Biochemist: The target is 26S proteasome regulatory subunit Rpn6 N-terminal domain-containing protein, from malvids, possibly just one domain: MSSSYLPATTDSIAQALEASNRSDSISILYRVLDDPSSSPDALRIKEQAITNLSDYLREENRAQDLCNLLTVETLLFTDSQGKNCQNCQGNY

The starting binder is a nanobody, numbered sequentially along its chain: QVQLVESGGGLVQAGGSLRLSCAASGSIEHALLMGWYRQAPGKQRELVAAIFRGGNTRYADSVKGRFTLSRDNAKNTVYLQMNSLKPEDTAVYYCNVFDEGTYWGQGTQVTVSS

Folding the sequences together gives this model.
Amino acid sequence: MSSSYLPATTDSIAQALEASNRSDSISILYRVLDDPSSSPDALRIKEQAITNLSDYLREENRAQDLCNLLTVETLLFTDSQGKNCQNCQGNY
Amino acid sequence: QVQLVESGGGLVQAGGSLRLSCAASGSIEHALLMGWYRQAPGKQRELVAAIFRGGNTRYADSVKGRFTLSRDNAKNTVYLQMNSLKPEDTAVYYCNVFDEGTYWGQGTQVTVSS
């Protein structure tokens, strides 16, 4: 496989949610975000991946990762003038 | 684990140019996000420019049209070309890579004199 991504599909989200531990779930969700597809269906799945990742990262107090994930969300779902990391002021 | 080393900072007159480089110790081909933040004295760290692995880029409004972000995956390096520099651009510039975690460089000082 020339890429380590997982296709942005409901099966891949289910795989993340069914993983045996949190670390594996997080890794799977990151790999879904690596999917190069920008089709409407893929973007919908990537939004689900971002939501689940946000919950896990918040529970693990990974503020810097949350700030970066927000930037990724902006680049995937809004134009170049979308929300930026301005809400990541101070400690993340 | 990725280590990031910035270079290219320095003192420059307003209107001048600088090119910052960030060399990574490991492959960054699959990093979700790469870019630059900056922090001026007494201010919070702010995003300057970011490039998504798919190629989409984002710039802070204050630098749009003046700064250009690019990357060279073969060299594991990201660049920030800074043109038409203003005193307000004075800050420590930090390289940032997001790849199943967030990695920062040590920072490089950019000082723009009026």
């Amino acid at each position: 496989m020339s890429s380590s991504y997982l296709p942005a599909t409901t099966d891949s989200i289910a795989q993340a949610l069914e993983a045996s531990n949190r670390s594996d779930s997080i890794s799977i969700l990151y790999r879904v975000l690596d999917d190069p597809s920008s089709s409407p269906d893929a973007l919908r799945i990537k939004e689900q991946a971002i939501t689940n990742l946000s919950d896990y990262l918040r529970e693990e107090n990974r503020a810097q990762d949350l700030c970066n994930l927000l930037t990724v969300e902006t680049l995937l779902f809004t134009d170049s003038q979308g929300k930026n990391c301005q809400n990541c002021q101070g400690n993340y | 684990q990725v280590q990031l080393v910035e270079s290219g900072g320095g003192l420059v007159q307003a209107g001048g140019s600088l090119r910052l480089s960030c060399a990574a110790s490991g492959s960054i081909e699959h990093a979700l996000l790469m870019g630059w933040y900056r922090q001026a004295p007494g201010k919070q760290r702010e995003l300057v420019a970011a490039i998504f692995r798919g190629g989409n880029t984002r710039y802070a409004d204050s630098v749009k049209g003046r700064f250009t972000l690019s990357r060279d995956n073969a060299k594991n390096t990201v660049y920030l070309q800074m043109n038409s520099l203003k005193p307000e651009d004075t800050a420590v510039y930090y390289c940032n890579v997001f790849d199943e975690g967030t990695y920062w460089g040590q920072g490089t000082q950019v000082t723009v004199s009026s």

What is the site like?

Structural biologist: It is mostly helical. Target Y30, L33, L69, V72, L75 and L76 offer hydrophobic surface, D34, Q64, D65 and N68 offer polar groups, and loops contribute R62, G82 and K83. Every structure we discuss, and every gain, loss or tie, is computed rather than measured. Each round substitutes binder residues in the parent, the best design so far.

Biochemist: The first round is R58E, in CDR2. The arginine rests on target L75 and K83 and hydrogen-bonds to the backbone of G82 and K83.

Structural biologist: Predicted affinity is essentially unchanged, so the parent stays. E58 keeps only the L75 contact, suggesting that those backbone bonds contribute little.

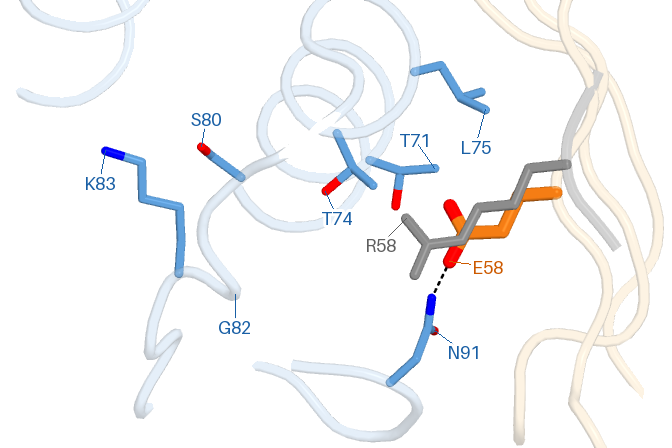
R58E near target L75, G82 and K83, with the old side chain gray, the new one orange and target residues blue. Only one of the repeated predictions is pictured each time, with dashes for its possible hydrogen bonds; the discussion ignores those that don't recur across predictions.

Biochemist: What about R58G+F98M+T102S? In CDR3, F98 lies against target Y30, D65, N68, L69 and V72, while T102 touches Q64 and hydrogen-bonds to D65 and N68.

Structural biologist: This is expected to be a much weaker binder, with no reliable placement on the target. Losing the broad aromatic contact may matter, but the substitutions cannot be separated here.

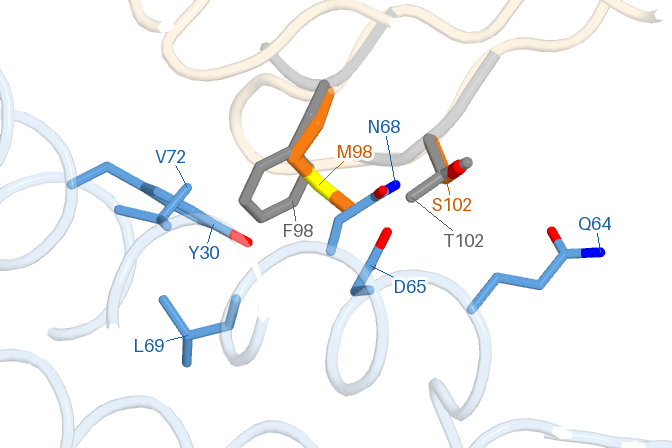
F98M+T102S overlaid on the parent's pose, with target Y30, D65, N68 and V72.

Biochemist: And T102F alone, replacing that hydrogen-bonding threonine?

Structural biologist: The modelled interface deteriorates sharply, and no convincing arrangement emerges. Phenylalanine has no hydroxyl to offer target D65 and N68, and is probably too bulky for this polar spot.

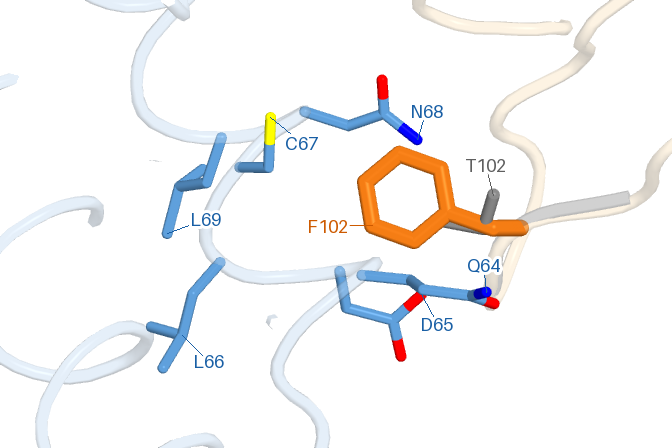
T102F overlaid on the parent's pose, with target Q64, D65 and N68.

Biochemist: Next is R58W+E100Y+T102N. Alongside the familiar R58 and T102, it replaces CDR3's E100, which leans on target S27 and Y30.

Structural biologist: Predicted affinity is far lower, and the binding geometry is uncertain. Asparagine might not reproduce threonine's hydrogen bonds, though either new aromatic could also be responsible.

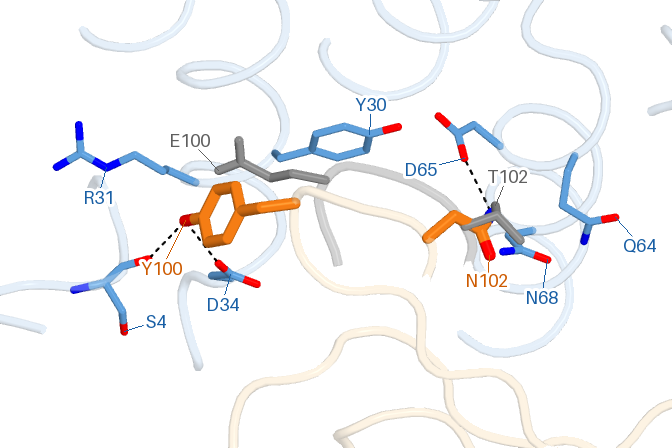
E100Y+T102N, with target Y30, Q64, D65 and N68.

Biochemist: How about R58Y+G101L+T102S? The additional position, G101 in CDR3, only grazes target Y30, R62 and D65.

Structural biologist: The modelled interface holds about level, and the parent remains. Y58 lies on target L75 and N84, L101 makes little contact, and S102 still hydrogen-bonds to D65 and N68. A small hydroxyl side chain apparently suffices, which shifts suspicion in round two toward R58G or F98M.

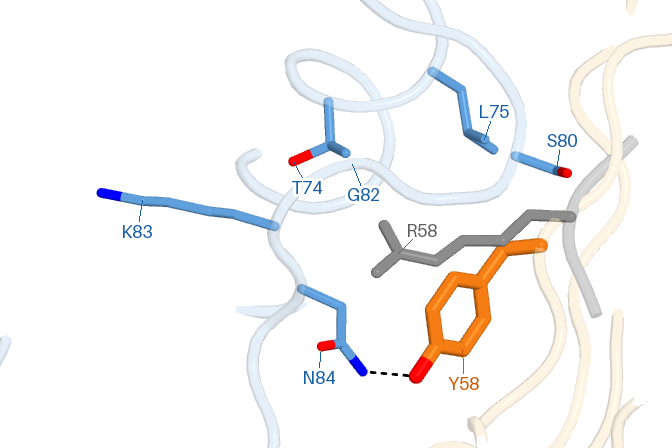
R58Y, with target L75, K83 and N84.

Biochemist: Then R58V, again removing the arginine that reaches the target's G82 and K83 backbone?

Structural biologist: It is expected to bind about as well as the parent, which stays. V58 meets target L75 and L76, and the nanobody shifts: binder L47 gains target V72, for instance, while binder L33 loses T71. Position 58 seems to accept quite different chemistries.

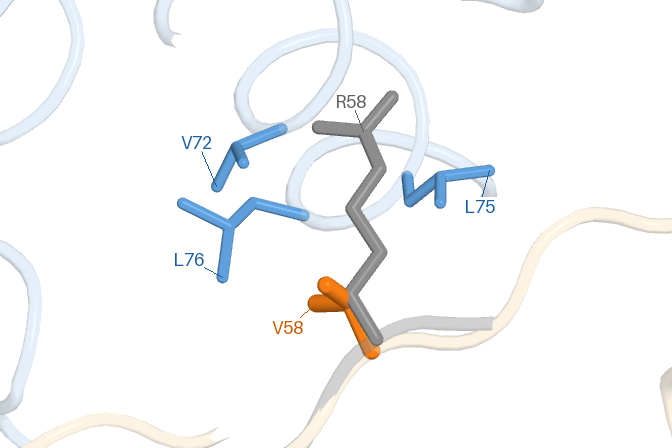
R58V with the old binder laid onto the new pose, beside target V72, L75 and L76.

Biochemist: Now L32S+A50P+R53T. In CDR1, L32 sits against target Y30, L33 and D34. In CDR2, A50 brushes T71, and R53 forms a salt bridge and a backbone hydrogen bond with D34.

Structural biologist: The combination is expected to reduce affinity greatly, and the complex cannot be placed with confidence. It removes hydrophobic surface and a charge pair, and proline could distort the strand. Any of these might explain it.

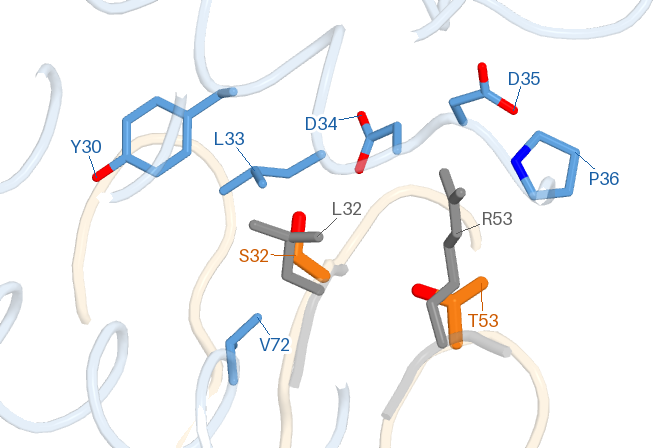
R53T+L32S overlaid on the parent's pose, with target Y30, L33 and D34.

Biochemist: What of L32N+N56Y+F98Y? L32 and F98 both contact target Y30, and N56 in CDR2 hydrogen-bonds to the backbone of L75.

Structural biologist: A much weaker binder is expected, with no dependable pose. Adding polar groups at both 32 and 98 may disturb hydrophobic packing, but N56Y could contribute too.

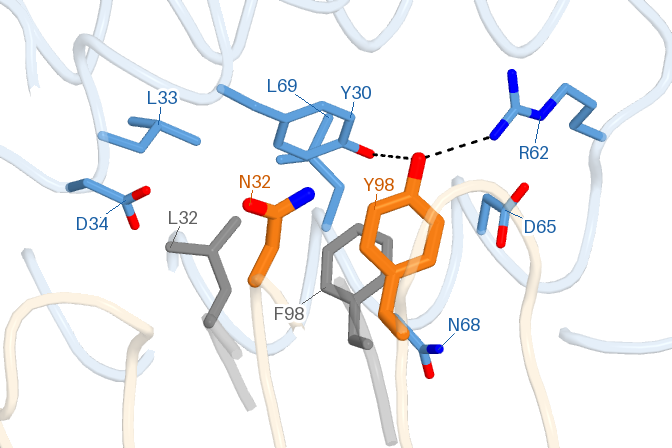
F98Y+L32N, with target Y30, L33, D65 and L69.

Biochemist: T102I keeps threonine's branching while replacing the hydroxyl that faces target D65 and N68. What happens?

Structural biologist: Predicted affinity falls steeply, and the binder finds no well-defined position. Given the serine and phenylalanine results, this site probably needs the small hydroxyl more than the branched shape.

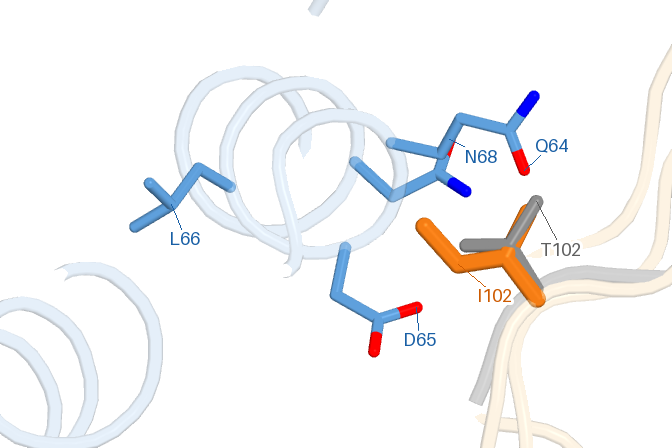
T102I overlaid on the parent's pose, with target Q64, D65 and N68.

Biochemist: And L32D, changing just the leucine against target Y30, L33 and D34?

Structural biologist: The modelled interface deteriorates, leaving no trustworthy structure. Aspartate would put a charge against hydrophobic surface and near the target's acidic D34, both plausibly unfavorable.

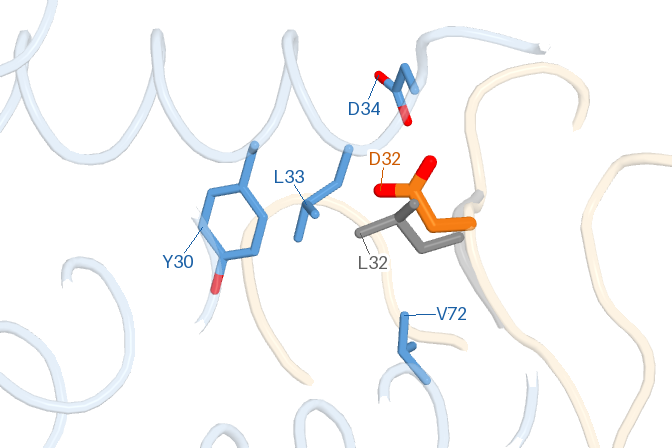
L32D overlaid on the parent's pose, with target Y30, L33 and D34.

Biochemist: Next, G101R, at the glycine that hardly contacts target Y30, R62 and D65.

Structural biologist: That is expected to enhance affinity, and it becomes the parent. R101 lies against target R62 despite their like charges. Binder E100 gains a backbone hydrogen bond to R62, while framework Y37 loses its bond to N68. Replacing glycine may steady the loop, though the contacts do not settle the cause.

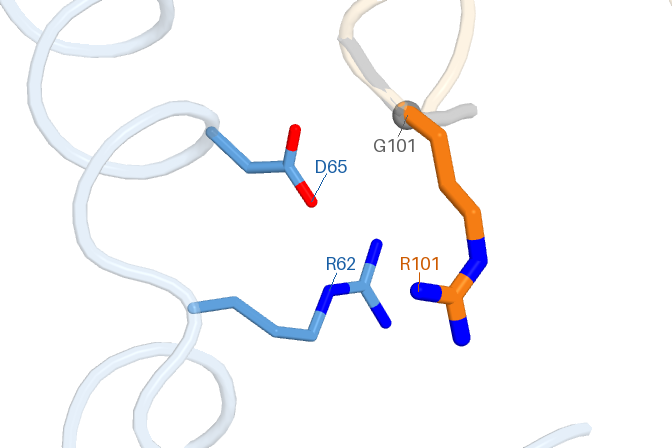
G101R, with target R62 and D65.

Biochemist: On that parent, what does E100W do? The glutamate touches target Y30 and makes backbone hydrogen bonds with Y30 and R62.

Structural biologist: Predicted affinity barely moves, so it is not kept. W100 reaches target I26, L53, L57 and R62, retaining the R62 backbone bond, and binder D99 bonds to Y30. However, binder F98 loses Y30 and V72, so gains and losses may cancel.

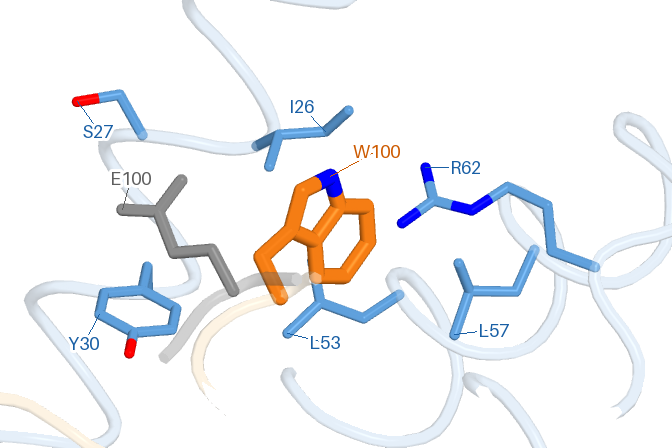
E100W, with target I26, Y30, L53, L57 and R62.

Biochemist: Consider L32F+L33I+R58S. In this parent, binder L32 contacts target Y30, L33 and V72, binder L33 contacts N68, T71 and V72, and R58 has no consistent partner.

Structural biologist: Predicted affinity is lower. F32 keeps the same partners, I33 loses target N68, S58 only skims L75, and binder R53 stops packing against D34. Altered CDR1 shape may be the problem, although no substitution is isolated.

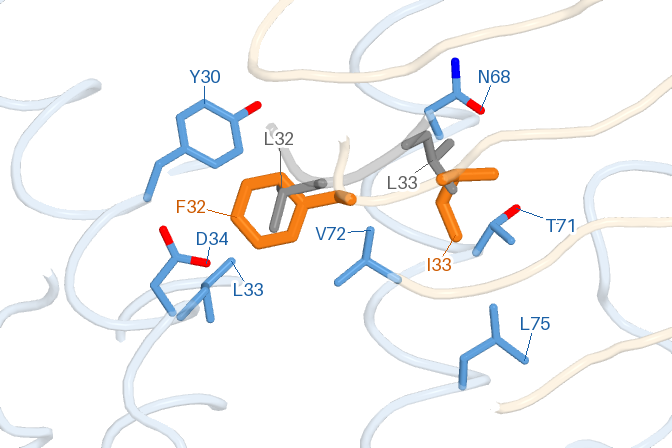
L32F+L33I, with target Y30, L33, N68, T71 and V72.

Biochemist: What about F98V alone, where the ring spans target Y30, D65, N68, L69 and V72?

Structural biologist: The modelled interface deteriorates badly. V98 just brushes Y30 and R62, and the pose shifts, separating binder F52 from target L76 among other changes. Valine seems too small to fill this central space. The earlier methionine and tyrosine combinations also fit a preference for phenylalanine.

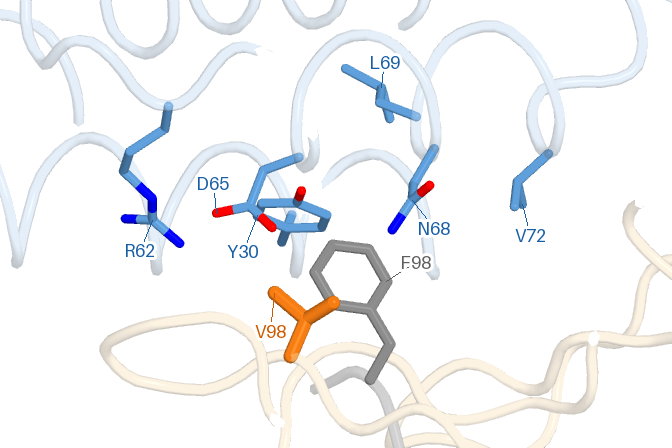
F98V, with target Y30, R62, N68, L69 and V72.

Biochemist: Then F52I, in CDR2, where the ring covers target V72, L75 and L76?

Structural biologist: This is expected to be a stronger binder and is carried forward. I52 keeps those partners, and framework W104 picks up packing against target Q64. A smaller, branched side chain may fit this aliphatic patch more comfortably.

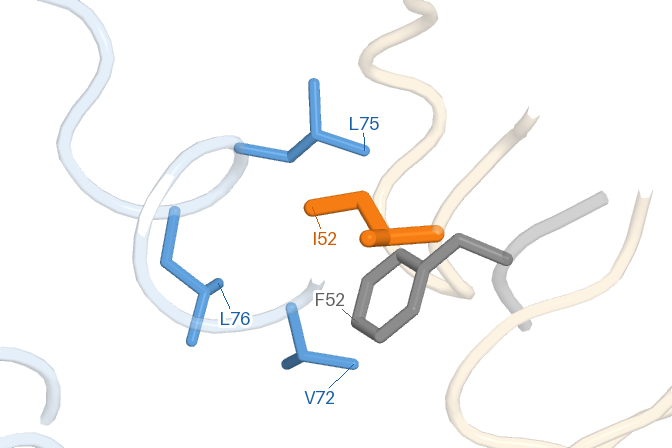
F52I, with target V72, L75 and L76.

Biochemist: Now S27H+N56K+R101E. Binder S27 in CDR1 grazes target M1, N56 touches L75 and hydrogen-bonds to its backbone, and R101 sits against R62.

Structural biologist: The modelled interface improves, giving a new parent. H27 has no lasting target contact, K56 rests on L75 without the hydrogen bond, and E101 lightly touches R62 and D65. Removing the like-charge pairing may help, but no salt bridge appears, and the credit cannot be assigned to one substitution.

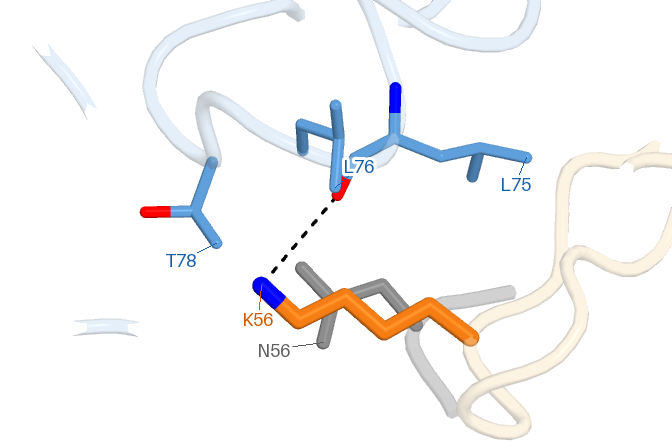
N56K, with target L75, L76 and T78.

Biochemist: What if that lysine on target L75 changes again, with K56R?

Structural biologist: Little change in affinity is predicted, so lysine stays. R56 hydrogen-bonds to the L75 backbone and forms a salt bridge with target D79. Perhaps these bonds only repay the cost of displacing water.

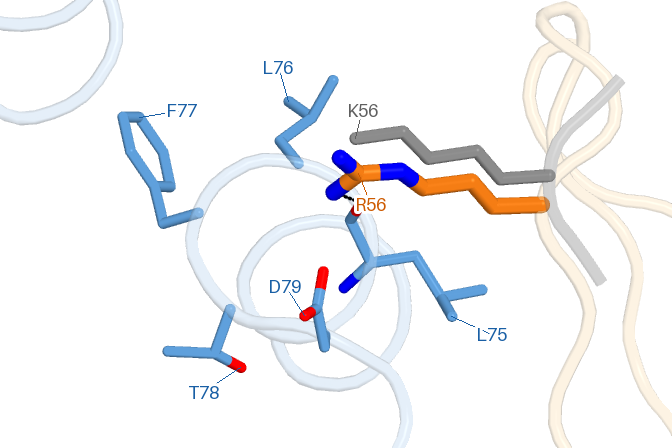
K56R, with target L75 and D79.

Biochemist: And L32Y, with the leucine now against target Y30 and V72?

Structural biologist: It is expected to reduce affinity. Y32 packs against target Y30 and D34, hydrogen-bonding to D34 and the Y30 backbone, but loses V72. The new bonds apparently cannot replace leucine's compact hydrophobic fit.

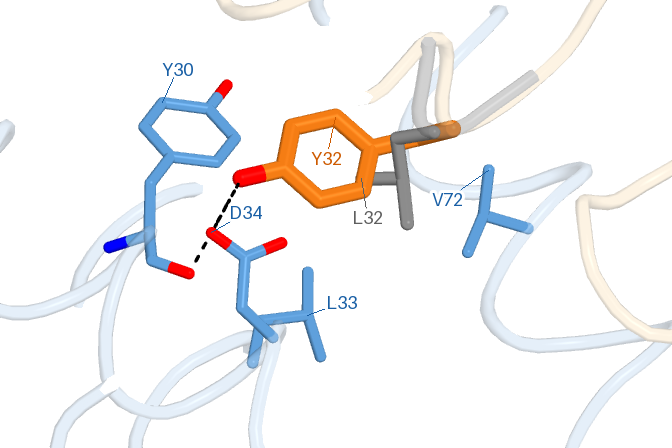
L32Y, with target Y30, D34 and V72.

Biochemist: What about H30R+L32Y+K56R? Binder H30 in CDR1 has no regular target contact, L32 touches Y30 and V72, and K56 touches L75.

Structural biologist: A weaker binder is expected. R30 and R56 form salt bridges with target D34 and D79 respectively, and Y32 repeats its previous contacts. Since L32Y alone lowers predicted affinity and K56R alone is neutral, the tyrosine is the likeliest cause.

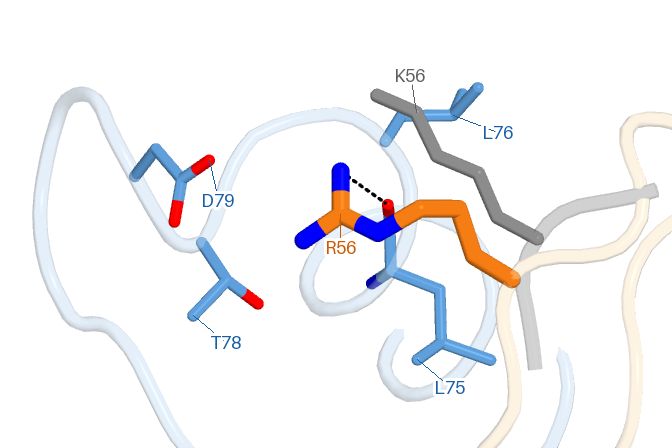
K56R, with target L75, T78 and D79.

Biochemist: Which design comes out best overall?

Structural biologist: The parent from round sixteen, carrying S27H+F52I+N56K+G101E relative to the start: QVQLVESGGGLVQAGGSLRLSCAASGHIEHALLMGWYRQAPGKQRELVAAIIRGGKTRYADSVKGRFTLSRDNAKNTVYLQMNSLKPEDTAVYYCNVFDEETYWGQGTQVTVSS

Its predicted affinity is far higher than the starting design's, although confidence in the modelled interface is only moderate.

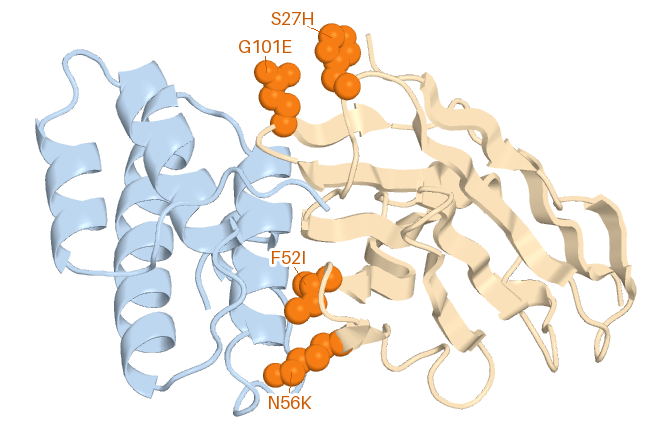
The final complex, with the target pale blue, the binder pale orange and side chains that differ from the start as orange spheres.

Biochemist: So what does this target want from a binder?

Structural biologist: The predictions favor a well-fitted hydrophobic core: binder F98 across target Y30, L69 and V72, L32 against Y30 and V72, and I52 on V72, L75 and L76. Beside it, they favor a small hydroxyl side chain at 102 for target D65 and N68. Binder L33 on target T71 and V72, and the salt bridge from binder R53 to target D34, also persist, though neither position is changed alone.

Binder positions 56, 58 and 100 allow some variation, and 101 appears to do better with a long polar side chain than with glycine. The predictions argue against shrinking F98, making 102 hydrophobic, or putting acidic or aromatic residues at 32. Extra hydrogen bonds and salt bridges at the edge are not expected to make up for a poorer fit in the core.